Side-chain replacements in a nanobody against a DUF4123 protein

An arginine sat in a loop of the target, a bacterial DUF4123 domain-containing protein, just after a pair of phenylalanines. That stretch and the nearby helices formed the site for a nanobody of 114 residues. All structures and binding effects described here were predicted, and none was measured.

Target sequence: MHDAVERVLWSAGSQSQSKVFVILDSARDDIIYPRLAESDAQKGSLLIGDQARELAAVAPYLVELDQEDPFTQWLLDQGWGKSWGIFAESEATFIELRHHLRSFLRVGDENGKTLFFRYYDPRVIRVFFPICDSAQLRTMFGPVKQYFVEGEEGKTLIQYSMRDNKLVQNIIQL

Starting nanobody: QVQLVESGGGLVQVGGSLRLSCVVSGSISFIILMGWYRQAPGKRREMVADIDSLGLTSYAGSVKGRFTISRDNAKKTSYLQMNNVKPEDTGVYYCRLISESLYWGQGTQVTVSS

Predicted complex (target, then binder):
């Protein structure tokens, strides 16, 4: 049980209408999609149309988390440190946040080729955020107040936020 | 239509090296994730390594430091370089591609002998 992670995730929004979400990467482990599918949590694939159907078992999912939900406890117990996803705090509705999080799944490279951006992988976002300029930060955050990301092997929790158009990073030892 | 063809499997001595290849045929728009999985006798299929569209790699703990995944975009090929192989590395190795759909190769046998 990861009481320290849980306290950080839900203490951040204690004085606001913020909710806690996970962007959960079903591709990381075969046990993820079945457990998510059977849960009562509000959830939705970040993919749409035929792609969402074809890739359902390996898609990134937005999931609204309730601190006391068995799904949340299972996720933290089984997934922390295994690069299953990243967490977000936002006052946006589920639909608004899903729209935002979908808006940068595809990016262009320097040759104009479309690339799929797996920002919801902790290993990707830890490399990407430190090199973002202010415009990229505004794009990534949008309605997101904070991102919460596991450090290497789950030994730390990294809080990312934006202040004065700059990245703010706070590292918590677990 | 998209097909994945693995090659390079076979018999290799403990401590030896082997290089697996996975060639993607057909048209794909983009790659979400490309990886290698293996299934040992009596075990479930497990991830070995993967590489994303930005070139970031990850490895199962049991192979980290010994195996290297790479790809050649021009040849639409992924490679798994297996060094210092152990008996535990024996199994059928499958290439997996997440793109417009989920694609699996047919698998290639790797057998590590003493």
């Amino acid at each position: 049980m990861h009481d320290a992670v849980e306290r950080v995730l839900w203490s951040a929004g204690s004085q606001s209408q913020s909710k806690v979400f996970v962007i959960l990467d079903s591709a990381r482990d075969d046990i993820i999609y079945p457990r998510l599918a059977e849960s009562d949590a509000q959830k939705g694939s970040l993919l749409i149309g035929d792609q969402a159907r074809e890739l359902a078992a390996v898609a990134p999912y937005l999931v609204e988390l309730d601190q006391e939900d068995p799904f949340t406890q299972w996720l933290l117990d089984q997934g922390w440190g295994k690069s299953w996803g990243i967490f977000a705090e936002s006052e946006a509705t589920f639909i608004e946040l899903r729209h935002h999080l979908r808006s940068f799944l595809r990016v262009g490279d320097e040759n104009g080729k479309t690339l799929f951006f797996r920002y919801y992988d902790p290993r990707v976002i830890r490399v990407f955020f430190p090199i973002c300029d202010s415009a990229q930060l505004r794009t990534m955050f949008g309605p997101v107040k904070q991102y919460f990301v596991e450090g290497e092997e789950g030994k730390t929790l990294i809080q990312y936020s934006m202040r004065d158009n700059k990245l703010v990073q706070n590292i918590i030892q677990l | 239509q998209v097909q994945l063809v693995e090659s390079g499997g076979g018999l290799v001595q403990v401590g030896g090296s082997l290089r697996l290849s996975c060639v993607v045929s057909g048209s794909i728009s983009f790659i979400i994730l490309m990886g290698w999985y293996r299934q040992a006798p009596g075990k479930r299929r497990e991830m070995v390594a993967d590489i994303d569209s930005l070139g970031l790699t990850s490895y199962a703990g049991s192979v980290k430091g010994r195996f290297t995944i790479s790809r050649d975009n021009a040849k639409k090929t992924s490679y798994l370089q297996m060094n210092n192989v152990k008996p535990e590395d024996t199994g059928v190795y499958y290439c997996r591609l997440i793109s417009e759909s989920l694609y699996w190769g047919q698998g290639t046998q790797v057998t590590v002998s003493s």

Residues were numbered sequentially along each chain, without an antibody numbering scheme. The nanobody met the target through its three binding loops, CDR1, CDR2 and CDR3. Each step made replacements in the reference, the best design up to that point, and was compared with it. The starting nanobody was the first reference.

Step 1. The nanobody's leucine 33, in CDR1, was changed to serine. The leucine had packed against the target's loop arginine, Arg118. The predicted effect was negative, and the reference was kept. Ser33 only grazed Arg118, although the nanobody's Asp50 gained a salt bridge to that residue. An arginine offers a stretch of hydrocarbon and a flat face for packing, and serine was probably too short to cover them.

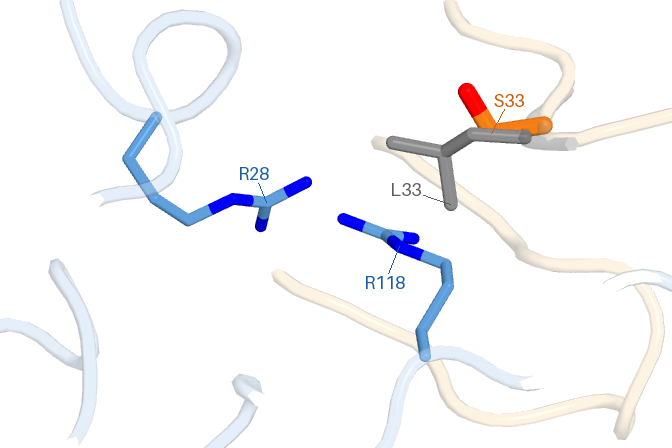
Leucine 33 to serine near the target's Arg28 and Arg118, with the old side chain in gray, the new one in orange and target residues in blue. Dashes in these pictures mark polar contacts in a single prediction; the text follows the consensus of the predictions, so the two can differ.

Step 2. In CDR3, isoleucine 98 to tryptophan replaced a side chain that rested on the target's Leu55 and Val58. This was computed to be strongly unfavorable and was dropped. No reliable binding arrangement emerged, so there were no new contacts to read. Tryptophan is also hydrophobic, but its rigid double ring may have been too large for the space.

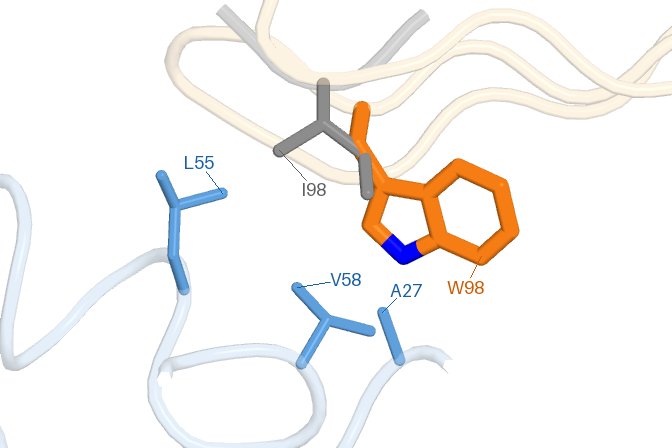
Isoleucine 98 to tryptophan, with the target's Ala27, Leu55 and Val58.

Step 3. Leucine 56 to aspartate altered a CDR2 residue that lay against the target's Val124. The predicted effect was strongly negative, and the reference stood. The variant could not be placed on the target with confidence. Although the target's Arg123 was close by, losing nonpolar packing and putting a charge beside a valine probably cost more than any attraction could repay.

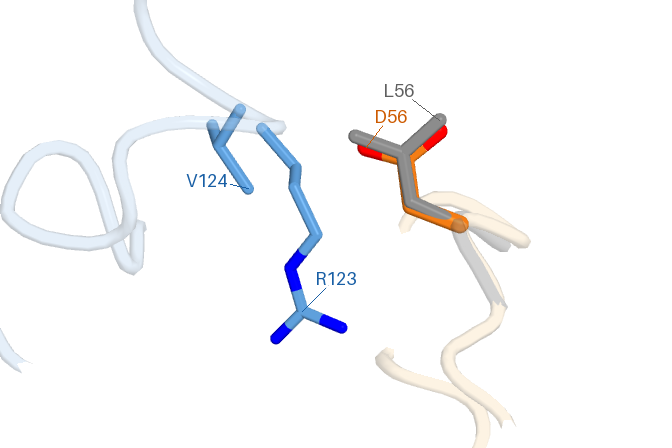
Leucine 56 to aspartate, overlaid on the reference pose, with the target's Arg123 and Val124.

Step 4. Leucine 33, which packed on the target's Arg118, was next changed to aspartate. The replacement was computed to be unfavorable and was not kept. Asp33 hardly reached the arginine, and a new salt bridge to Arg118 came instead from the nanobody's Asp52. As with serine, an added charge pair nearby apparently failed to make up for the lost packing.

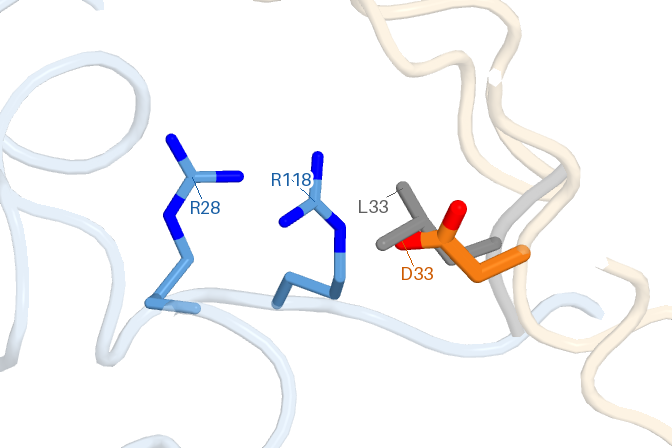
Leucine 33 to aspartate, with the target's Arg28 and Arg118.

Step 5. Serine 101 to lysine lengthened a CDR3 residue that had only brushed the target's Glu54 and Leu55. Here the predicted effect was positive, and the variant became the reference. Lys101 packed against Glu54. Its longer chain probably reached surface that serine could not, and its positive charge may have suited the acidic neighbor, though no salt bridge was seen.

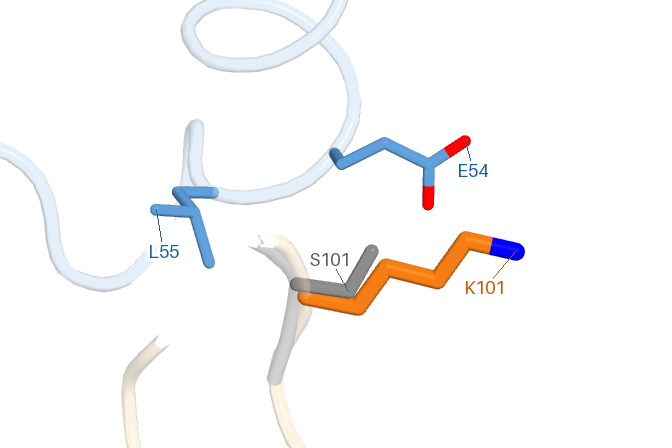
Serine 101 to lysine, with the target's Glu54 and Leu55.

Step 6. Leucine 33 to glutamate was combined with lysine 101 to glycine. The old residues had packed on the target's Arg118 and Glu54, respectively. Together the replacements were computed to be unfavorable, so neither was kept. Glu33 formed salt bridges with the target's Arg28 and Arg118, while Gly101 made only a glancing contact with Leu55. The nanobody's Asp50 and Asp52 also engaged Arg118, and its Phe30 moved from the target's Phe116 to Gln51. The new charge pairs evidently did not offset the losses, but the cost could not be assigned to either replacement.

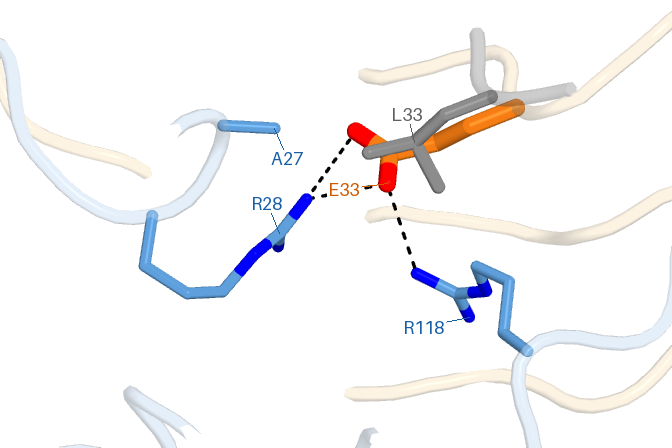
Leucine 33 to glutamate, with the target's Ala27, Arg28 and Arg118.

Step 7. Leucine 33 to phenylalanine came with glutamate 100 to alanine, in CDR3. Leu33 had lain on the target's Arg118, and Glu100 had lightly touched its Gln51, Glu54 and Leu55. The pair had a strongly negative predicted effect and was discarded. The complex no longer had a dependable pose. An aromatic ring may have crowded the space by Arg118, but the loss of Glu100 could also have contributed.

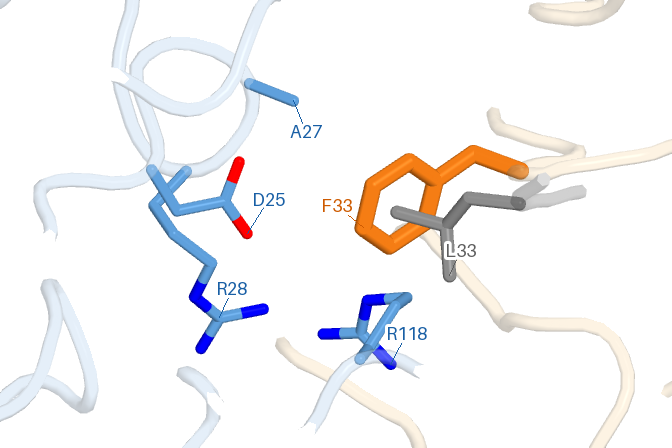
Leucine 33 to phenylalanine, with the target's Asp25, Ala27, Arg28 and Arg118.

Step 8. Serine 53 to alanine removed a CDR2 hydroxyl that had hydrogen-bonded to the backbone of the target's Phe116. The predicted effect was about neutral, and the reference kept its serine. Ala53 made little contact with Phe116, and the nanobody's Phe30 also lost its packing there. The hydrogen bond seemed to be worth little overall, perhaps because water could satisfy the same groups.

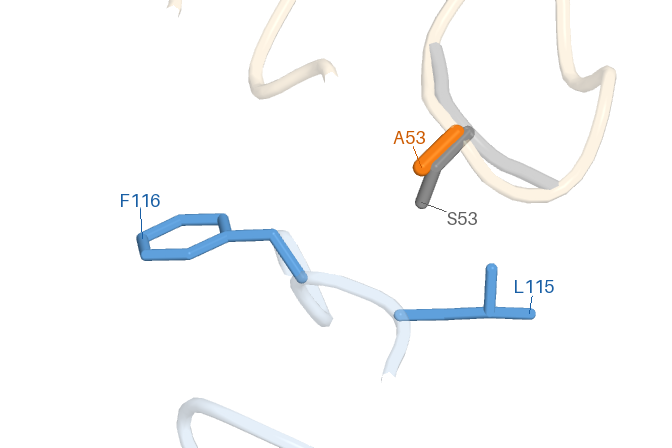
Serine 53 to alanine, with the target's Leu115 and Phe116.

Step 9. Leucine 33 to asparagine was paired with leucine 54 to alanine, in CDR2. The first leucine had packed on the target's Arg118, and the second on its Leu115 and Phe117. This combination was computed to be strongly unfavorable and was set aside. Neither new residue held a lasting contact. The nanobody's Phe30 and Ser53 also let go of the target's Phe116, and its Leu56 left Val124. In exchange, the nanobody's Asp52 formed a salt bridge with Arg118, and its Thr57 backbone hydrogen-bonded to Arg123. Removing both leucines probably loosened the whole nonpolar contact, although their separate shares were unknown.

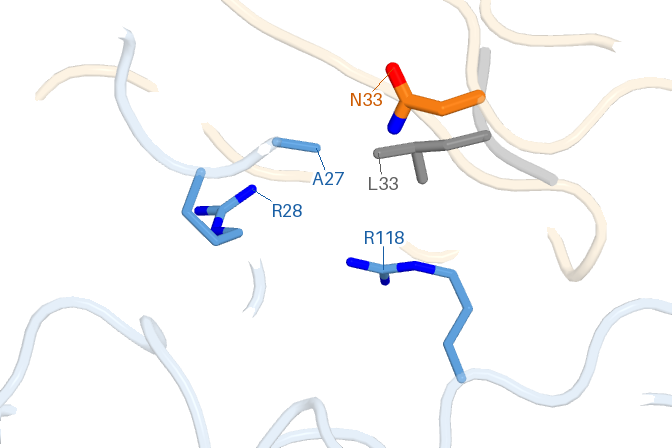
Leucine 33 to asparagine, with the target's Ala27, Arg28 and Arg118.

Step 10. The replacements were leucine 56 to serine and, in CDR3, arginine 96 to lysine. Leu56 had covered the target's Val124, whereas Arg96 had just grazed its Ala27 and Val58. The predicted effect was negative, leaving the reference unchanged. Lys96 and the nanobody's Tyr37 both hydrogen-bonded to the backbone of Ala27, but Ser56 scarcely met Val124, and the nanobody's Leu102 came off Val58. Lost nonpolar packing was a plausible cause, consistent with step 3, though neither replacement was tested alone.

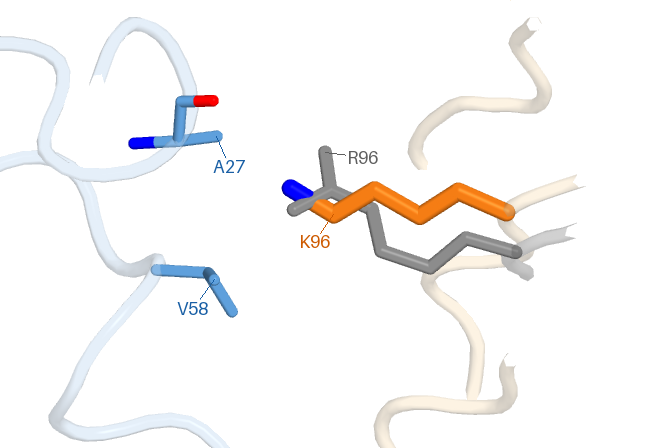
Arginine 96 to lysine, with the target's Ala27 and Val58.

Step 11. Phenylalanine 30 to glutamate, in CDR1, accompanied tyrosine 59 to threonine, in CDR2. Phe30 had packed on the target's Phe116, and Tyr59 had made marginal contact with its Arg123. The pair was computed to be favorable, and both entered the reference. Glu30 formed a salt bridge with the target's Arg106 and a hydrogen bond with its Gln51, which also bonded to the backbone of the nanobody's Ser99. Thr59 had no persistent contact. These polar partners probably suited a carboxylate better than a ring, but a contribution from Thr59 could not be excluded.

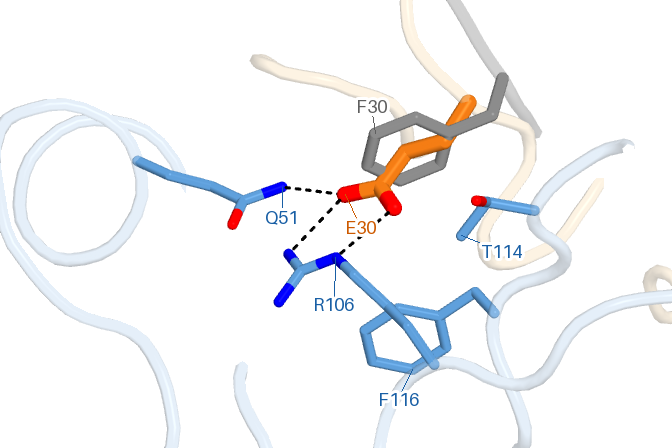
Phenylalanine 30 to glutamate, with the target's Gln51, Arg106, Thr114 and Phe116.

Step 12. Leucine 54 to phenylalanine enlarged the nanobody residue lying on the target's Leu115 and Phe117. With a positive predicted effect, this variant took over as the reference. Phe54 kept those contacts and extended to the target's Val107. Beside it, the nanobody's Ser53 gained packing on Leu115, and its Leu56 on Arg123. The ring probably filled this hydrophobic patch more completely, a reading that also fitted the loss of contact with alanine in step 9.

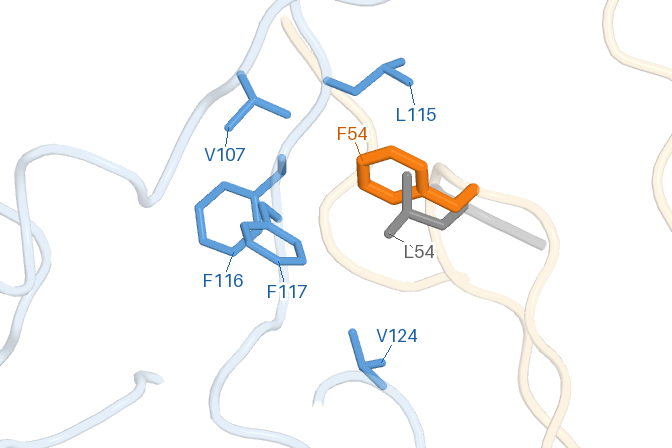
Leucine 54 to phenylalanine, with the target's Val107, Leu115, Phe116, Phe117 and Val124.

Step 13. Isoleucine 31 to arginine changed a CDR1 residue that had only skimmed the target's Phe116. It was computed to be unfavorable, and the isoleucine stayed. Arg31 brought its positive charge near the target's Lys113, so repulsion was the likely reason.

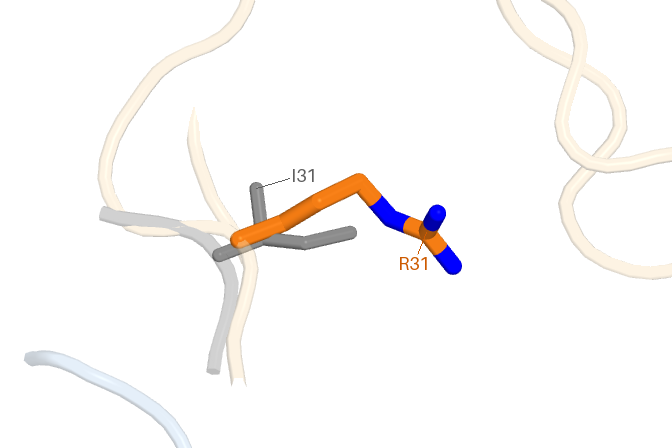
Isoleucine 31 to arginine, with no target residue near enough to be drawn.

Step 14. Methionine 34 to glutamate, in CDR1, was made together with serine 53 to proline. Met34 had no stable target contact, while Ser53 had packed on the target's Leu115 and hydrogen-bonded to the backbone of Phe116. The predicted effect was positive, and both replacements were carried forward. Pro53 gave up the hydrogen bond, which step 8 had suggested was dispensable, and packed on both Leu115 and Phe116. Its compact ring may have fitted that surface and stiffened CDR2. Glu34 did not engage the target either, so contacts could not explain any part it played.

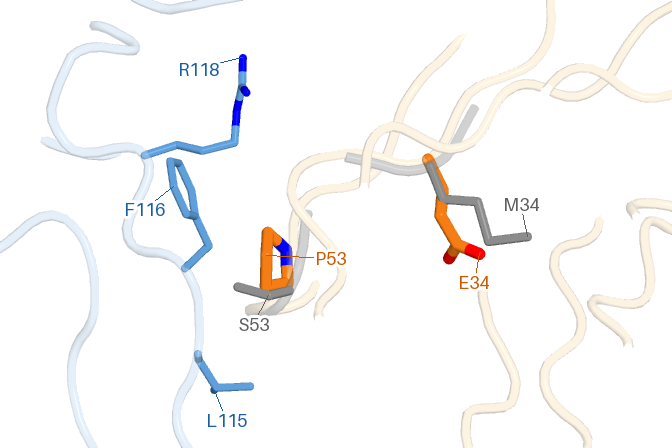
Serine 53 to proline and methionine 34 to glutamate, with the target's Leu115, Phe116 and Arg118.

Step 15. Leucine 33 to glutamine was joined by proline 53 to leucine. Leu33 had rested on the target's Arg118, and Pro53 on its Leu115 and Phe116. The result was computed to be strongly unfavorable, and the reference was retained. Both new residues kept the same partners, but the nanobody's Phe54 lost the target's Val107 and Leu115 and shifted to Val124. The nanobody's Glu30 gained packing on Phe116, and its Asp50 a salt bridge to Arg123. A bulkier, more flexible residue at 53 may have displaced Phe54, although the polar residue at 33 could equally have been costly.

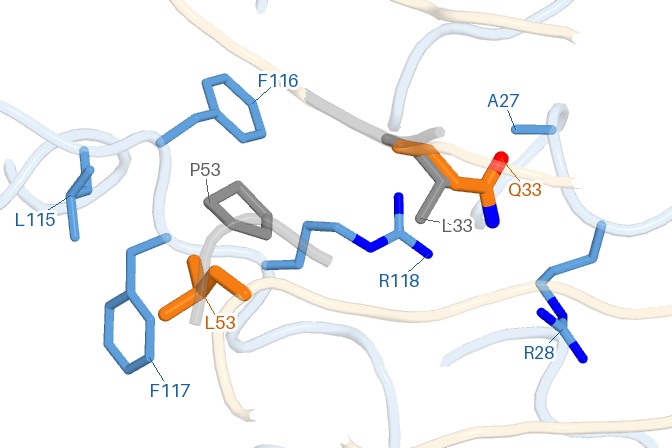
Proline 53 to leucine and leucine 33 to glutamine, with the target's Ala27, Arg28, Leu115, Phe116, Phe117 and Arg118.

The best design overall was the reference from step 14. It carried Glu30, Glu34, Pro53, Phe54, Thr59 and Lys101 in place of the starting residues. Its interface was modelled with confidence, and its predicted binding was far better than that of the starting nanobody.

Final nanobody: QVQLVESGGGLVQVGGSLRLSCVVSGSISEIILEGWYRQAPGKRREMVADIDPFGLTSTAGSVKGRFTISRDNAKKTSYLQMNNVKPEDTGVYYCRLISEKLYWGQGTQVTVSS

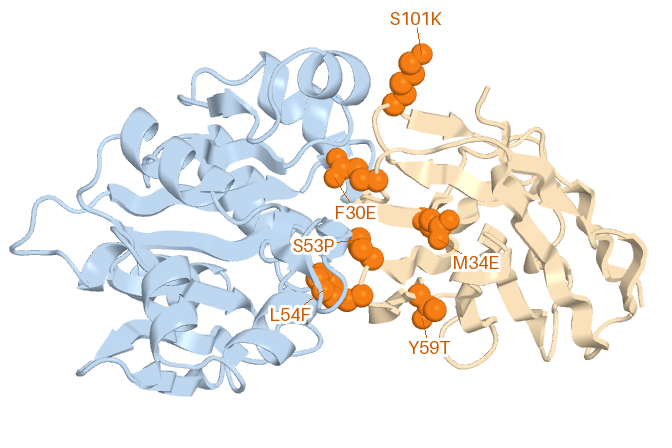
The whole final complex, with the target in pale blue, the nanobody in pale orange and the side chains that differ from the start as orange spheres.

Against this target, the predictions favored well-fitted nonpolar side chains across the site. In CDR2, that meant an aromatic ring at 54 on the target's Val107, Leu115 and Phe117, a compact residue such as proline at 53, and leucine at 56 on Arg123 and Val124. In CDR1, Ile32 lay on the target's Phe116 and Leu33 on Arg118, and every variant that replaced Leu33 fared worse. In CDR3, Ile98 covered the target's Leu55 and Val58, with Leu102 also on Val58.

Polar and charged side chains accompanied this packing: glutamate at 30 facing the target's Arg106 and Gln51, and a long lysine at 101 against Glu54. The nanobody's Asp50 paired with Arg28 and its Ser58 bonded to Arg123, though neither was varied. The predictions argued against short polar or acidic residues at 33 and 56, a large ring at 98, and a positive charge at 31. New salt bridges to the target's arginines did not rescue any design that gave up the leucine on Arg118.